User: The target is a bacterial transcriptional regulator, the AbiEi antitoxin of a type IV toxin-antitoxin system.

Target sequence: MVVIALEENQKYYTTGELKDRGYSYYKIGRMEENGQLHRINRTTYENLSYKGDENDFINAAAYVPDGVICLMSAARYYGLTNFLPDVVDIAIDRKKKVSTLPSWPEIKIFYFDPSRMDTGVTEITEGGDSFRIFDIEKTVVDIIYYRNKIGIEETSEVLRNYLKRQDRQIDRLYTYAKMLRCESIVRTYLEVLVS

Starting antibody Fv: VH: EVQLVESGGGVVQPGGSLRLSCAVSGFTISKYNMHWVRQAPGKGLDWVSLILYSLGMKYYADSVKGRFTISRDSSKNSLYLQMNSLRTEDTALYYCAKSPHPKPSRSKAPLDIWGQGTMVTVSS VL: DIQMTQSPSSLSASVGDRVTITCRASQSIRSYLNWYQQKPGKAPKLLIYVASNLQSGVPSRFSGSGSGTDFTLTISSLQPEDFATYYCQQVYSIPLTFGPGTKVDIK

Predicted complex (target, then binder):
């Protein structure tokens, strides 16, 4: 059987990905024993030959593969906040289970309804790894929706910074707000800040 | 045995360019937030730039934004500051500094290890 | 941007004195405040992080307190090696602003 070598720019491999590259369960076990792989959960291994930079979102996505980077973590990624948080905010479908989380990065789980999970998702690839994140407008809508949990000052900062962006798409913002049945509160916040 | 050694300072005319280097030993640079901080002669500390360990996100003081670029090279274990369109007010001793690893605490933001600095003089 | 001020800008004190330096932020920074010591010709040295935590290797005569907007660095019994300039720094939000410094001189 021909095996495809692991990439130094890919940190995480699923068992399926390893099998697709020609690795048997026996070979995977041998690679773990000799320090080439480290099992992080039932389906995923860390490539210990990885040579890339740290990425907390990729690390978090490996532990929460069904998750989407959300709220203040997404806001920081898009430059909507100057606050430097120590946690990774991840949304997961409220019907899904989350297994053991790592001690690092610290992950904060938010349980979303399926409709809120499926709207405005994009995928970012870094080297051989990827993570899912809500787009800019969806991030703003979700922060307004969760304002009581996040805080009014933090929500206002995000919205003010969003309104300063050259690439802002107000029509998309309202489209998402309509789809998620929170247009009224989104309009209220926009009218207060632009009045 | 952690050390940060800055180099690349010198005298340059306004509008000129310099590239500062910070050679790091005793830790892997890509695992820590790294900063540039400057101090004009006889003046206080002035934060210049930050590169996050995660995602390599880069931040700058408004006074240098668009003119300075922070970067790192994990293979050389080094931090860089590319300074373009230099002005007389950029004259300062430039330090590189490290924040501690964020795990297990919120202490990642303090600058726990500093280099000795490299002097940049911008004059005509 | 968050503005940081320090008081006093300078002070003179004798060995053994209790010294108090204050730092004020223009808005709440919760507890994201650090203190540094700098001697002439030397790089700054971290003393206190997260408002009140003593950095490893720093003498116990140094202590920090405060939260929100008002913070204090205290030296309980000033020693000859403590004559330096002291800076606070907020690390709550970018830019990571330093205070203007407080110079502590021997009387």
């Amino acid at each position: 059987m021909v095996v495809i070598a692991l990439e130094e720019n890919q940190k995480y491999y699923t068992t399926g990905e390893l099998k697709d590259r020609g690795y048997s369960y026996y070979k995977i076990g041998r690679m773990e024993e000799n320090g080439q792989l480290h099992r992080i959960n039932r389906t995923t291994y860390e490539n210990l030959s990885y040579k890339g930079d740290e990425n907390d979102f990729i690390n978090a996505a490996a532990y929460v593969p069904d998750g989407v980077i959300c709220l203040m973590s997404a806001a920081r990624y898009y430059g909507l906040t100057n606050f430097l948080p120590d946690v990774v905010d991840i949304a997961i479908d409220r019907k899904k289970k989350v297994s053991t989380l790592p001690s690092w990065p610290e992950i904060k789980i938010f349980y979303f309804d399926p409709s809120r999970m499926d709207t405005g998702v994009t995928e970012i690839t870094e080297g051989g790894d990827s993570f899912r994140i809500f787009d800019i407008e969806k991030t703003v809508v979700d922060i307004i929706y969760y304002r009581n949990k996040i805080g009014i000052e933090e929500t206002s900062e995000v919205l003010r910074n969003y309104l300063k962006r050259q690439d802002r798409q107000i029509d998309r913002l309202y489209t998402y707000a309509k789809m998620l049945r929170c247009e009224s509160i989104v309009r209220t916040y926009l009218e207060v800040l632009v009045s | 045995e952690v050390q940060l050694v800055e180099s690349g300072g010198g005298v340059v005319q306004p509008g000129g360019s310099l590239r500062l280097s910070c050679a790091v030993s005793g830790f892997t640079i890509s695992k820590y937030n790294m900063h540039w901080v400057r101090q004009a002669p006889g003046k206080g500390l002035d934060w210049v730039s930050l590169i996050l360990y995660s995602l390599g996100m880069k931040y700058y003081a408004d006074s240098v934004k668009g003119r300075f670029t922070i970067s790192r090279d994990s293979s050389k274990n080094s931090l860089y500051l590319q300074m373009n369109s230099l002005r007389t007010e950029d004259t300062a001793l430039y330090y590189c500094a490290k924040s501690p690893h964020p795990k297990p605490s919120r202490s990642k933001a303090p600058l726990d290890i500093w280099g000795q600095g490299t002097m940049v003089t911008v004059s005509s | 941007d968050i503005q940081m001020t320090q008081s006093p800008s300078s002070l003179s004190a004798s060995v053994g004195d209790r010294v108090t330096i204050t730092c004020r932020a223009s808005q709440s920074i919760r507890s994201y405040l650090n203190w540094y010591q700098q001697k002439p010709g030397k790089a700054p040295k971290l003393l206190i992080y997260v408002a009140s935590n003593l950095q490893s290797g720093v003498p116990s005569r140094f202590s920090g307190s405060g939260s929100g907007t008002d913070f204090t660095l205290t030296i309980s019994s000033l020693q000859p090696e403590d004559f330096a300039t002291y800076y606070c720094q907020q690390v709550y939000s970018i830019p990571l602003t330093f205070g203007p410094g407080t110079k502590v001189d021997i009387k």

Expert: All structures and binding outcomes here are computed predictions, not measurements.

User: Numbering each chain sequentially, with H: and L: for the antibody's heavy and light chains and no prefix for the target, what does H:Lys31→Tyr do?

Expert: Predicted affinity stays about the same. In CDR-H1, the lysine forms a salt bridge with target Glu54, whereas tyrosine rests against that residue. The charge pair seems replaceable, and the starting design remains the baseline.

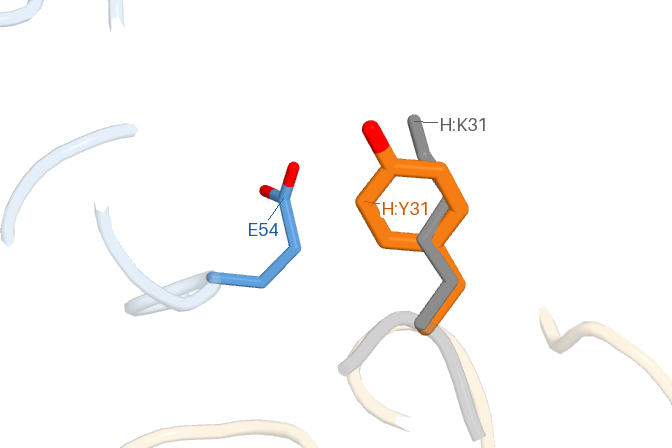
H:Lys31→Tyr beside Glu54, with the old side chain gray, the new one orange and the target blue. Throughout, dashed lines are the polar contacts of just the one model drawn; the description keeps to bonds found in a majority of the models.

User: What about H:Tyr59→Gln with L:Arg30→Lys?

Expert: The pair is expected to make little difference. Glutamine in CDR-H2 only grazes target Arg76, as tyrosine does. In CDR-L1, lysine keeps the positive charge but loses arginine's salt bridge to Glu154, which suggests that this bridge is dispensable.

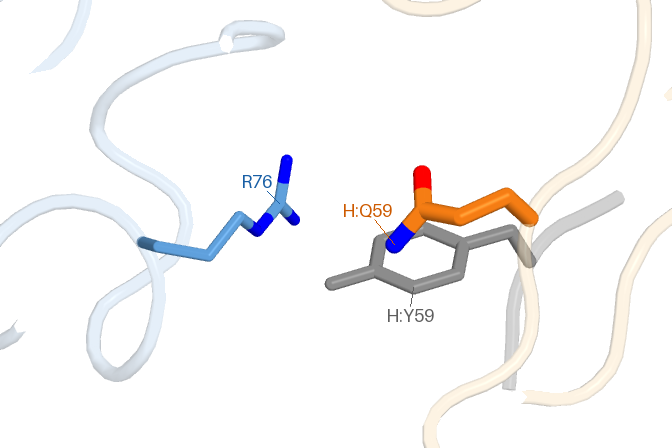
H:Tyr59→Gln beside target Arg76.

User: How does H:Met57→Glu fare?

Expert: Predicted binding is essentially unchanged, so methionine stays. This CDR-H2 position trades packing against target Tyr77 for a salt bridge with Arg76, perhaps an even exchange.

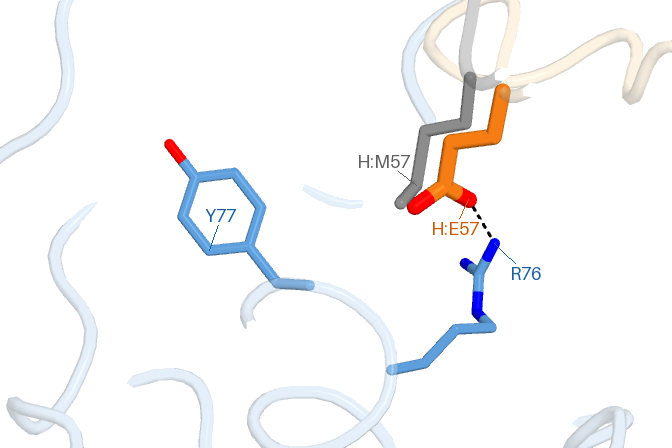
H:Met57→Glu with target Arg76 and Tyr77.

User: And H:Tyr53→His together with L:Arg30→Lys, L:Ser93→Arg and L:Ile94→Tyr?

Expert: Predicted affinity falls sharply. The smaller histidine in CDR-H2 keeps the hydrogen bond to target Asp56 and contact with Trp104, but no longer lies against Glu54. In CDR-L3, L:Tyr94 still touches Asn82 and Leu84 but loses the backbone hydrogen bond to Asn82. L:Arg93 leaves Asn82 for salt bridges with Glu154 and Glu157, while L:Lys30 lets go of Glu154. The new charge pairs apparently cannot offset the lost fit, though no single substitution can be blamed.

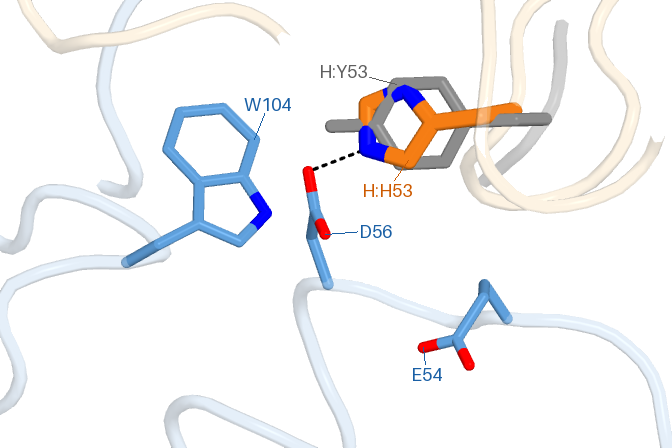
H:Tyr53→His among target Glu54, Asp56 and Trp104.

User: What happens with H:Leu55→Gly and H:Pro102→Leu?

Expert: They are expected neither to help nor to hurt. Glycine in CDR-H2 gives up packing against target Asn55 and Phe57 but keeps the backbone hydrogen bond to Glu54, which needs no side chain. Leucine in CDR-H3 loses proline's contact with Trp104. New packing of H:Tyr59 against Arg76 and Leu84 may compensate.

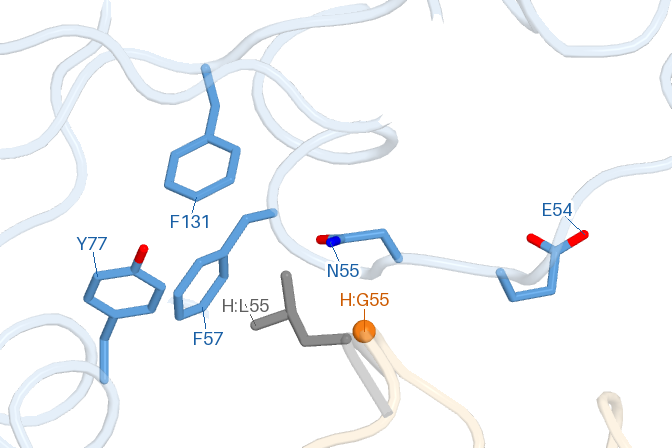
H:Leu55→Gly with target Glu54, Asn55, Phe57 and Tyr77.

User: What does L:Tyr92→Glu do?

Expert: Predicted affinity holds about level. This CDR-L3 residue still leans on target Phe83 and gains a backbone hydrogen bond with Leu84. Losses elsewhere, including H:Tyr53's packing against Trp104, may cancel that gain.

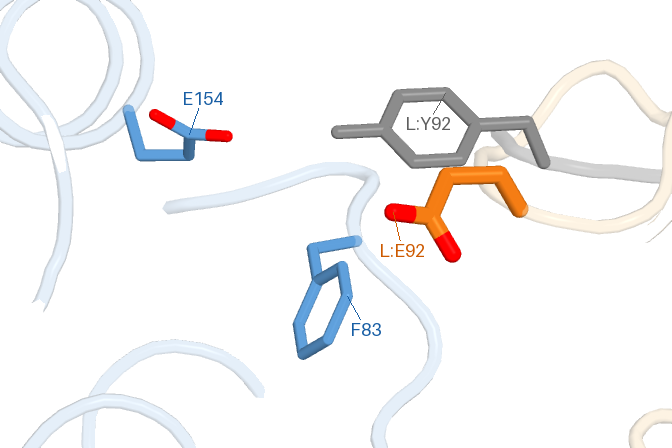
L:Tyr92→Glu with target Phe83 and Glu154.

User: How about H:Leu50→Tyr?

Expert: It is predicted to diminish binding. Leucine in CDR-H2 hardly reaches target Leu84, while tyrosine presses against it, but H:Tyr53 loses its packing against Trp104. The larger ring may shift its neighbours. That same loss is tolerated with L:Tyr92→Glu, however, so the contacts do not fully explain the decline.

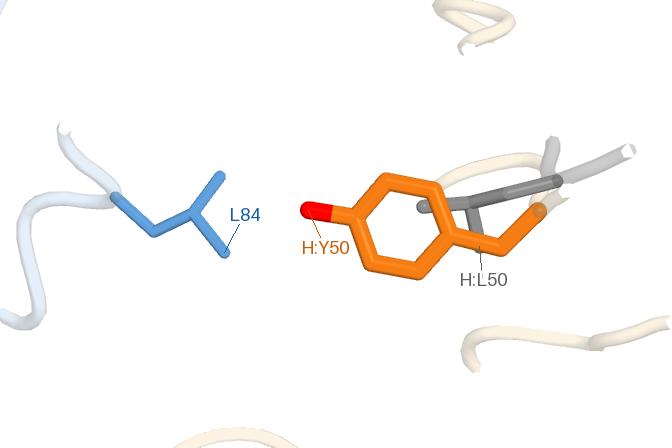
H:Leu50→Tyr beside target Leu84.

User: And H:Ser54→Gly with H:Lys108→Arg?

Expert: This variant is expected to hurt a great deal. In the baseline, the CDR-H2 serine hydrogen-bonds to the backbone of target Asp56, and the CDR-H3 lysine lies against Asp86. The variant cannot be placed reliably on the target, so its contacts are unknown. Glycine removes the bonding hydroxyl and arginine has a bulkier tip, and either could matter.

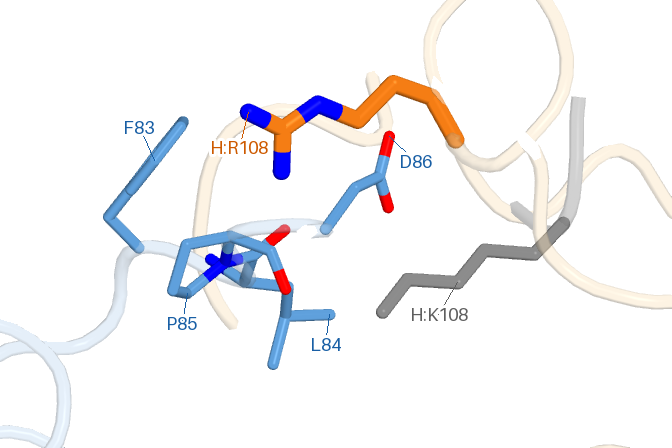
H:Lys108→Arg overlaid on the baseline pose, with target Phe83, Leu84, Pro85 and Asp86.

User: What comes of combining H:Leu52→Asp, H:Pro102→Leu, H:Arg106→Tyr and L:Arg30→Asn?

Expert: Predicted affinity hardly moves. Aspartate in CDR-H2 turns a glancing contact with target Arg76 into a salt bridge. In CDR-H3, H:Tyr106 leaves Asp86 to hydrogen-bond with Ser103's backbone and pack against Trp104, which H:Leu102 only brushes. Meanwhile, L:Asn30 loses the bridge to Glu154, and H:Leu55 its backbone bond to Glu54. Gains and losses seem to balance, and the baseline is still the starting design.

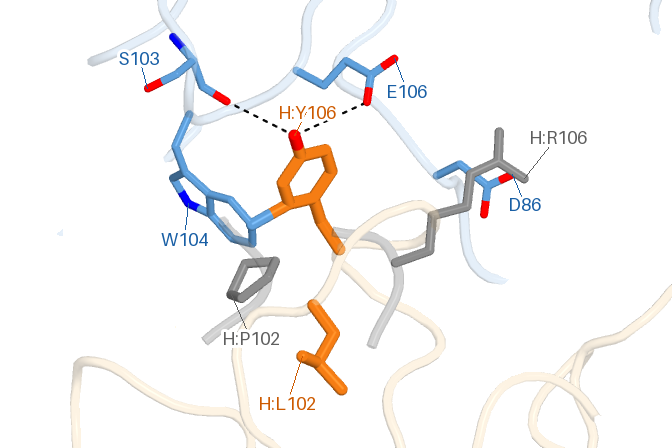
H:Arg106→Tyr and H:Pro102→Leu with target Asp86, Ser103, Trp104 and Glu106, the old binder overlaid on the new pose.

User: What about H:Leu55→Arg with H:Lys103→Arg?

Expert: Predicted affinity rises, and this variant becomes the baseline. H:Arg55 keeps the backbone bond to target Glu54 and the contact with Asn55, and lies against Tyr77 instead of Phe57. In CDR-H3, H:Arg103 stays on Trp104 but leaves Ser103. Elsewhere, H:Tyr59 settles against Arg76, and L:Tyr92 gains a backbone bond with Leu84. Arginine's flat, positive tip plausibly suits this aromatic and acidic surface, though the credit cannot be divided between the substitutions.

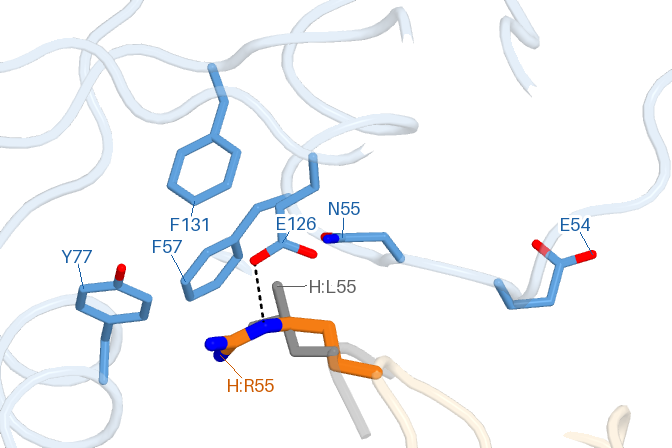
H:Leu55→Arg with target Glu54, Asn55, Phe57, Tyr77 and Glu126.

User: From there, what do H:Arg55→Glu and H:Tyr59→Phe do?

Expert: They are predicted to diminish binding. Glutamate keeps the backbone bond to target Glu54 and adds a hydrogen bond to Asn55, but leaves Tyr77 and sits near Glu126, where like charges probably repel. Phenylalanine, lacking tyrosine's hydroxyl, only skims Arg76. Either change may contribute.

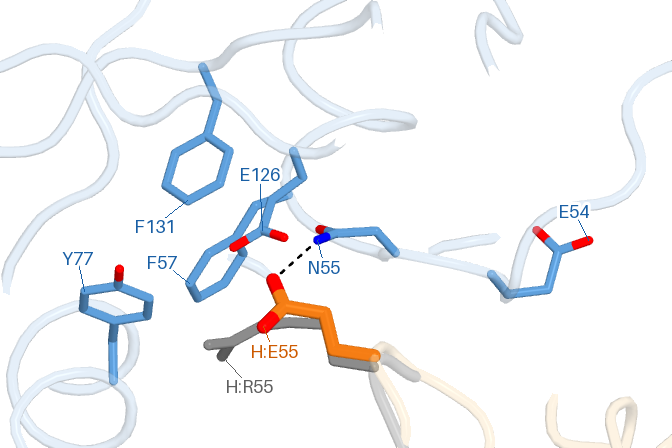
H:Arg55→Glu with target Glu54, Asn55, Tyr77 and Glu126.

User: How do H:Tyr53→Trp and H:Pro102→Asn fare?

Expert: There is a large fall in predicted affinity. The baseline's H:Tyr53 hydrogen-bonds to target Asp56 and Trp104. Tryptophan still packs against these residues and Glu54, but makes neither bond. Asparagine also loosens proline's contact with Trp104. Since variants with H:Leu102 tolerate a similar loosening, losing the tyrosine is the likelier cause, though it is not isolated.

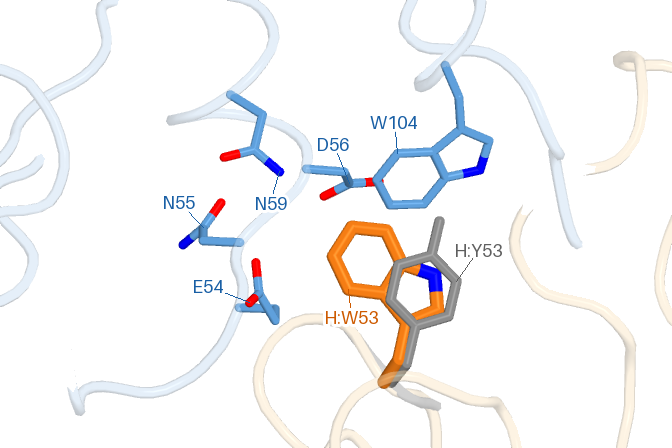
H:Tyr53→Trp among target Glu54, Asp56 and Trp104.

User: What does H:Met57→Glu do on this baseline?

Expert: Here it is predicted to boost binding, and it is carried forward. Neither side chain holds a steady target contact, but nearby H:Tyr59 gains a hydrogen bond to target Arg76. The benefit may be indirect, through loop positioning or longer-range attraction. The same substitution is neutral in the starting design, so its value depends on the surrounding sequence.

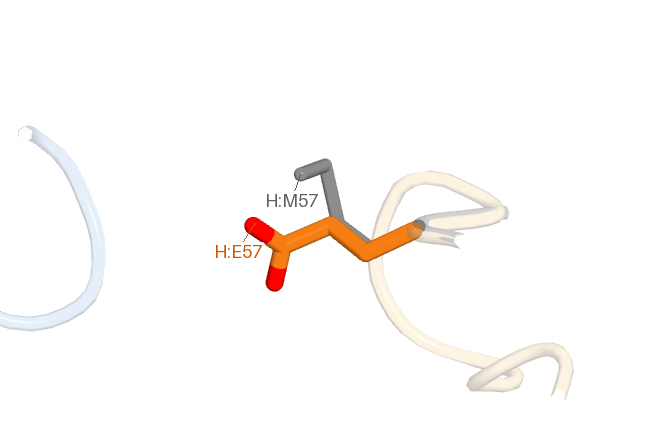
H:Met57→Glu, with no target residue near enough to draw.

User: And H:Tyr32→Val, H:Pro104→Lys, H:Arg106→Lys and H:Ala109→Asn together?

Expert: The set is expected to help, and all four join the baseline. H:Val32 in CDR-H1 and H:Lys104 in CDR-H3, like their predecessors, make no lasting target contact. H:Lys106 grazes target Asp86, as arginine does, and also Glu106, while H:Asn109 newly brushes Leu84 and Asp86. Elsewhere, H:Lys108 gains a hydrogen bond to Asp86's backbone, and L:Tyr32 swaps its bond to Asp86 for packing against Phe83. A reshaped, more positive CDR-H3 may suit this acidic patch, but the contacts single out no substitution.

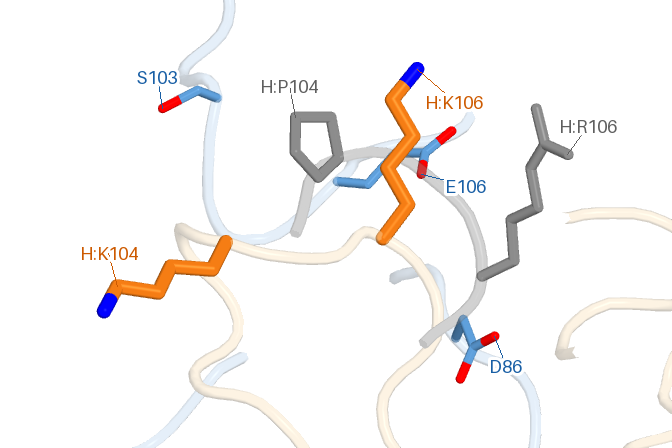
H:Arg106→Lys and H:Pro104→Lys with target Asp86, Ser103 and Glu106.

User: What happens with L:Ile94→Pro?

Expert: Predicted affinity falls. Proline keeps the contact with target Leu84 but loses both the packing and the backbone hydrogen bond with Asn82. Its backbone nitrogen has no hydrogen to donate, a likely reason. The earlier variant containing L:Tyr94 loses this bond too.

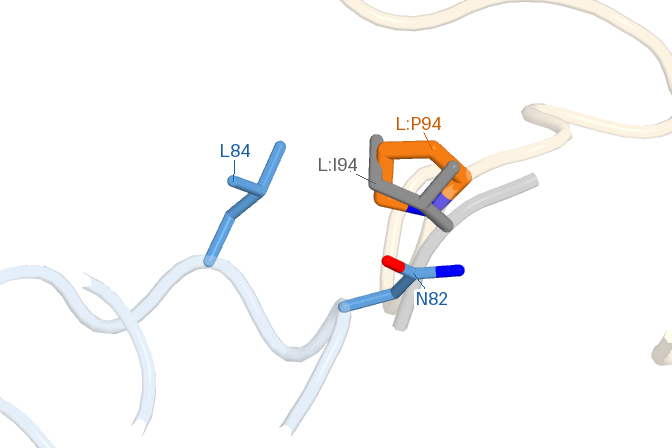
L:Ile94→Pro with target Asn82 and Leu84.

User: How about H:Arg55→Thr, H:Tyr59→Trp, L:Ser28→Thr and L:Leu96→Asp?

Expert: Together they are predicted to diminish binding greatly. In this baseline, H:Arg55 forms a salt bridge with target Glu126 besides engaging Glu54, Asn55 and Tyr77, whereas threonine merely grazes Glu54. Tryptophan replaces the hydrogen bond to Arg76 with packing against Arg76 and Asn82. In CDR-L3, aspartate loses leucine's hydrophobic contact with Leu84, a poor partner for a charge. The CDR-L1 position just brushes Glu153 either way, so the other substitutions are likelier causes.

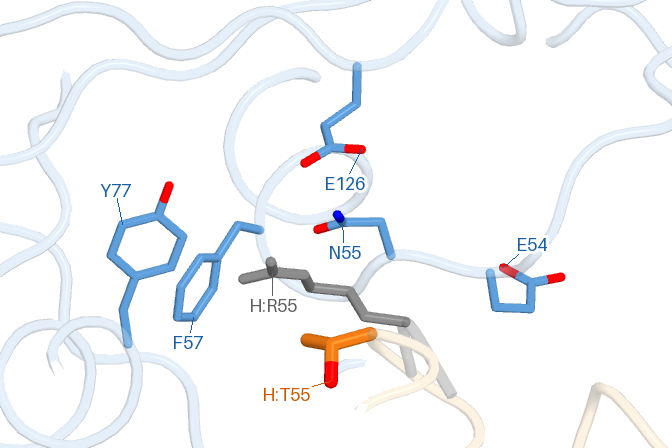
H:Arg55→Thr with target Glu54, Asn55, Tyr77 and Glu126.

User: What does H:Lys106→Arg do?

Expert: Predicted binding is much the same, so lysine stays. Arginine turns a faint contact with target Glu106 into a salt bridge, while H:His101 loses its packing against Trp104. This reversal suggests that H:Lys106 is not essential to the earlier gain.

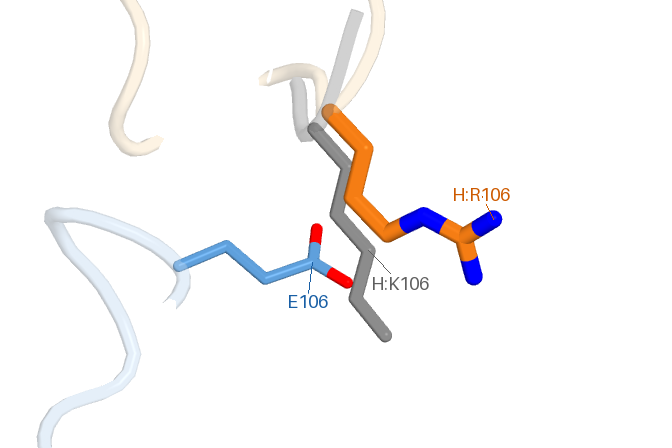
H:Lys106→Arg beside target Glu106.

User: Which design comes out best, and what does this target want from a binder?

Expert: The best design carries H:Tyr32→Val, H:Leu55→Arg, H:Met57→Glu, H:Lys103→Arg, H:Pro104→Lys, H:Arg106→Lys and H:Ala109→Asn. Its predicted binding is far better than the starting design's, and its interface is modelled with confidence.

Final sequence: VH: EVQLVESGGGVVQPGGSLRLSCAVSGFTISKVNMHWVRQAPGKGLDWVSLILYSRGEKYYADSVKGRFTISRDSSKNSLYLQMNSLRTEDTALYYCAKSPHPRKSKSKNPLDIWGQGTMVTVSS VL: DIQMTQSPSSLSASVGDRVTITCRASQSIRSYLNWYQQKPGKAPKLLIYVASNLQSGVPSRFSGSGSGTDFTLTISSLQPEDFATYYCQQVYSIPLTFGPGTKVDIK

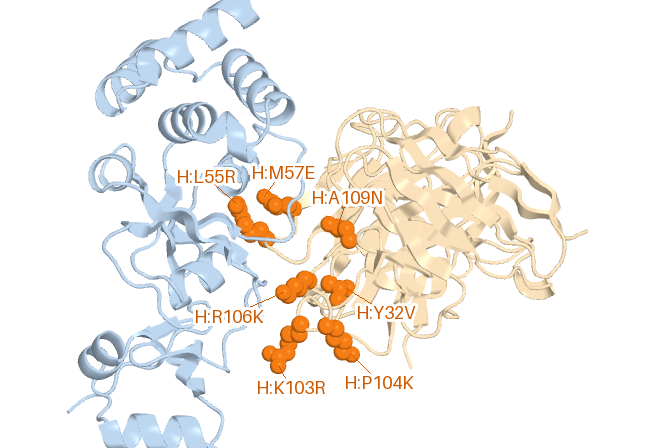
The whole complex, with the target pale blue, the binder pale orange and side chains that differ from the start as orange spheres.

The predictions favor a CDR-H2 that combines packing with hydrogen bonds: H:Tyr53 against target Asp56 and Trp104, H:Ser54 on Asp56's backbone, and H:Tyr59 at Arg76, perhaps supported by H:Glu57. Long, positive side chains suit the aromatic and acidic patches, with H:Arg55 reaching Tyr77 and Glu126, H:Arg103 on Trp104, and H:Lys108 at Asp56 and Asp86. In the light chain, the predictions favor aliphatic L:Ile94 and L:Leu96 against Leu84, along with backbone bonds from L:Ile94 to Asn82 and from L:Tyr92 to Leu84.

They disfavor tyrosine in place of H:Leu50 and proline in place of L:Ile94. Less certainly, because the evidence comes from combined substitutions, they argue against replacing H:Tyr53, H:Ser54 or H:Lys108, and against acidic residues in place of H:Arg55 or L:Leu96. An added salt bridge alone is no assurance of higher predicted affinity.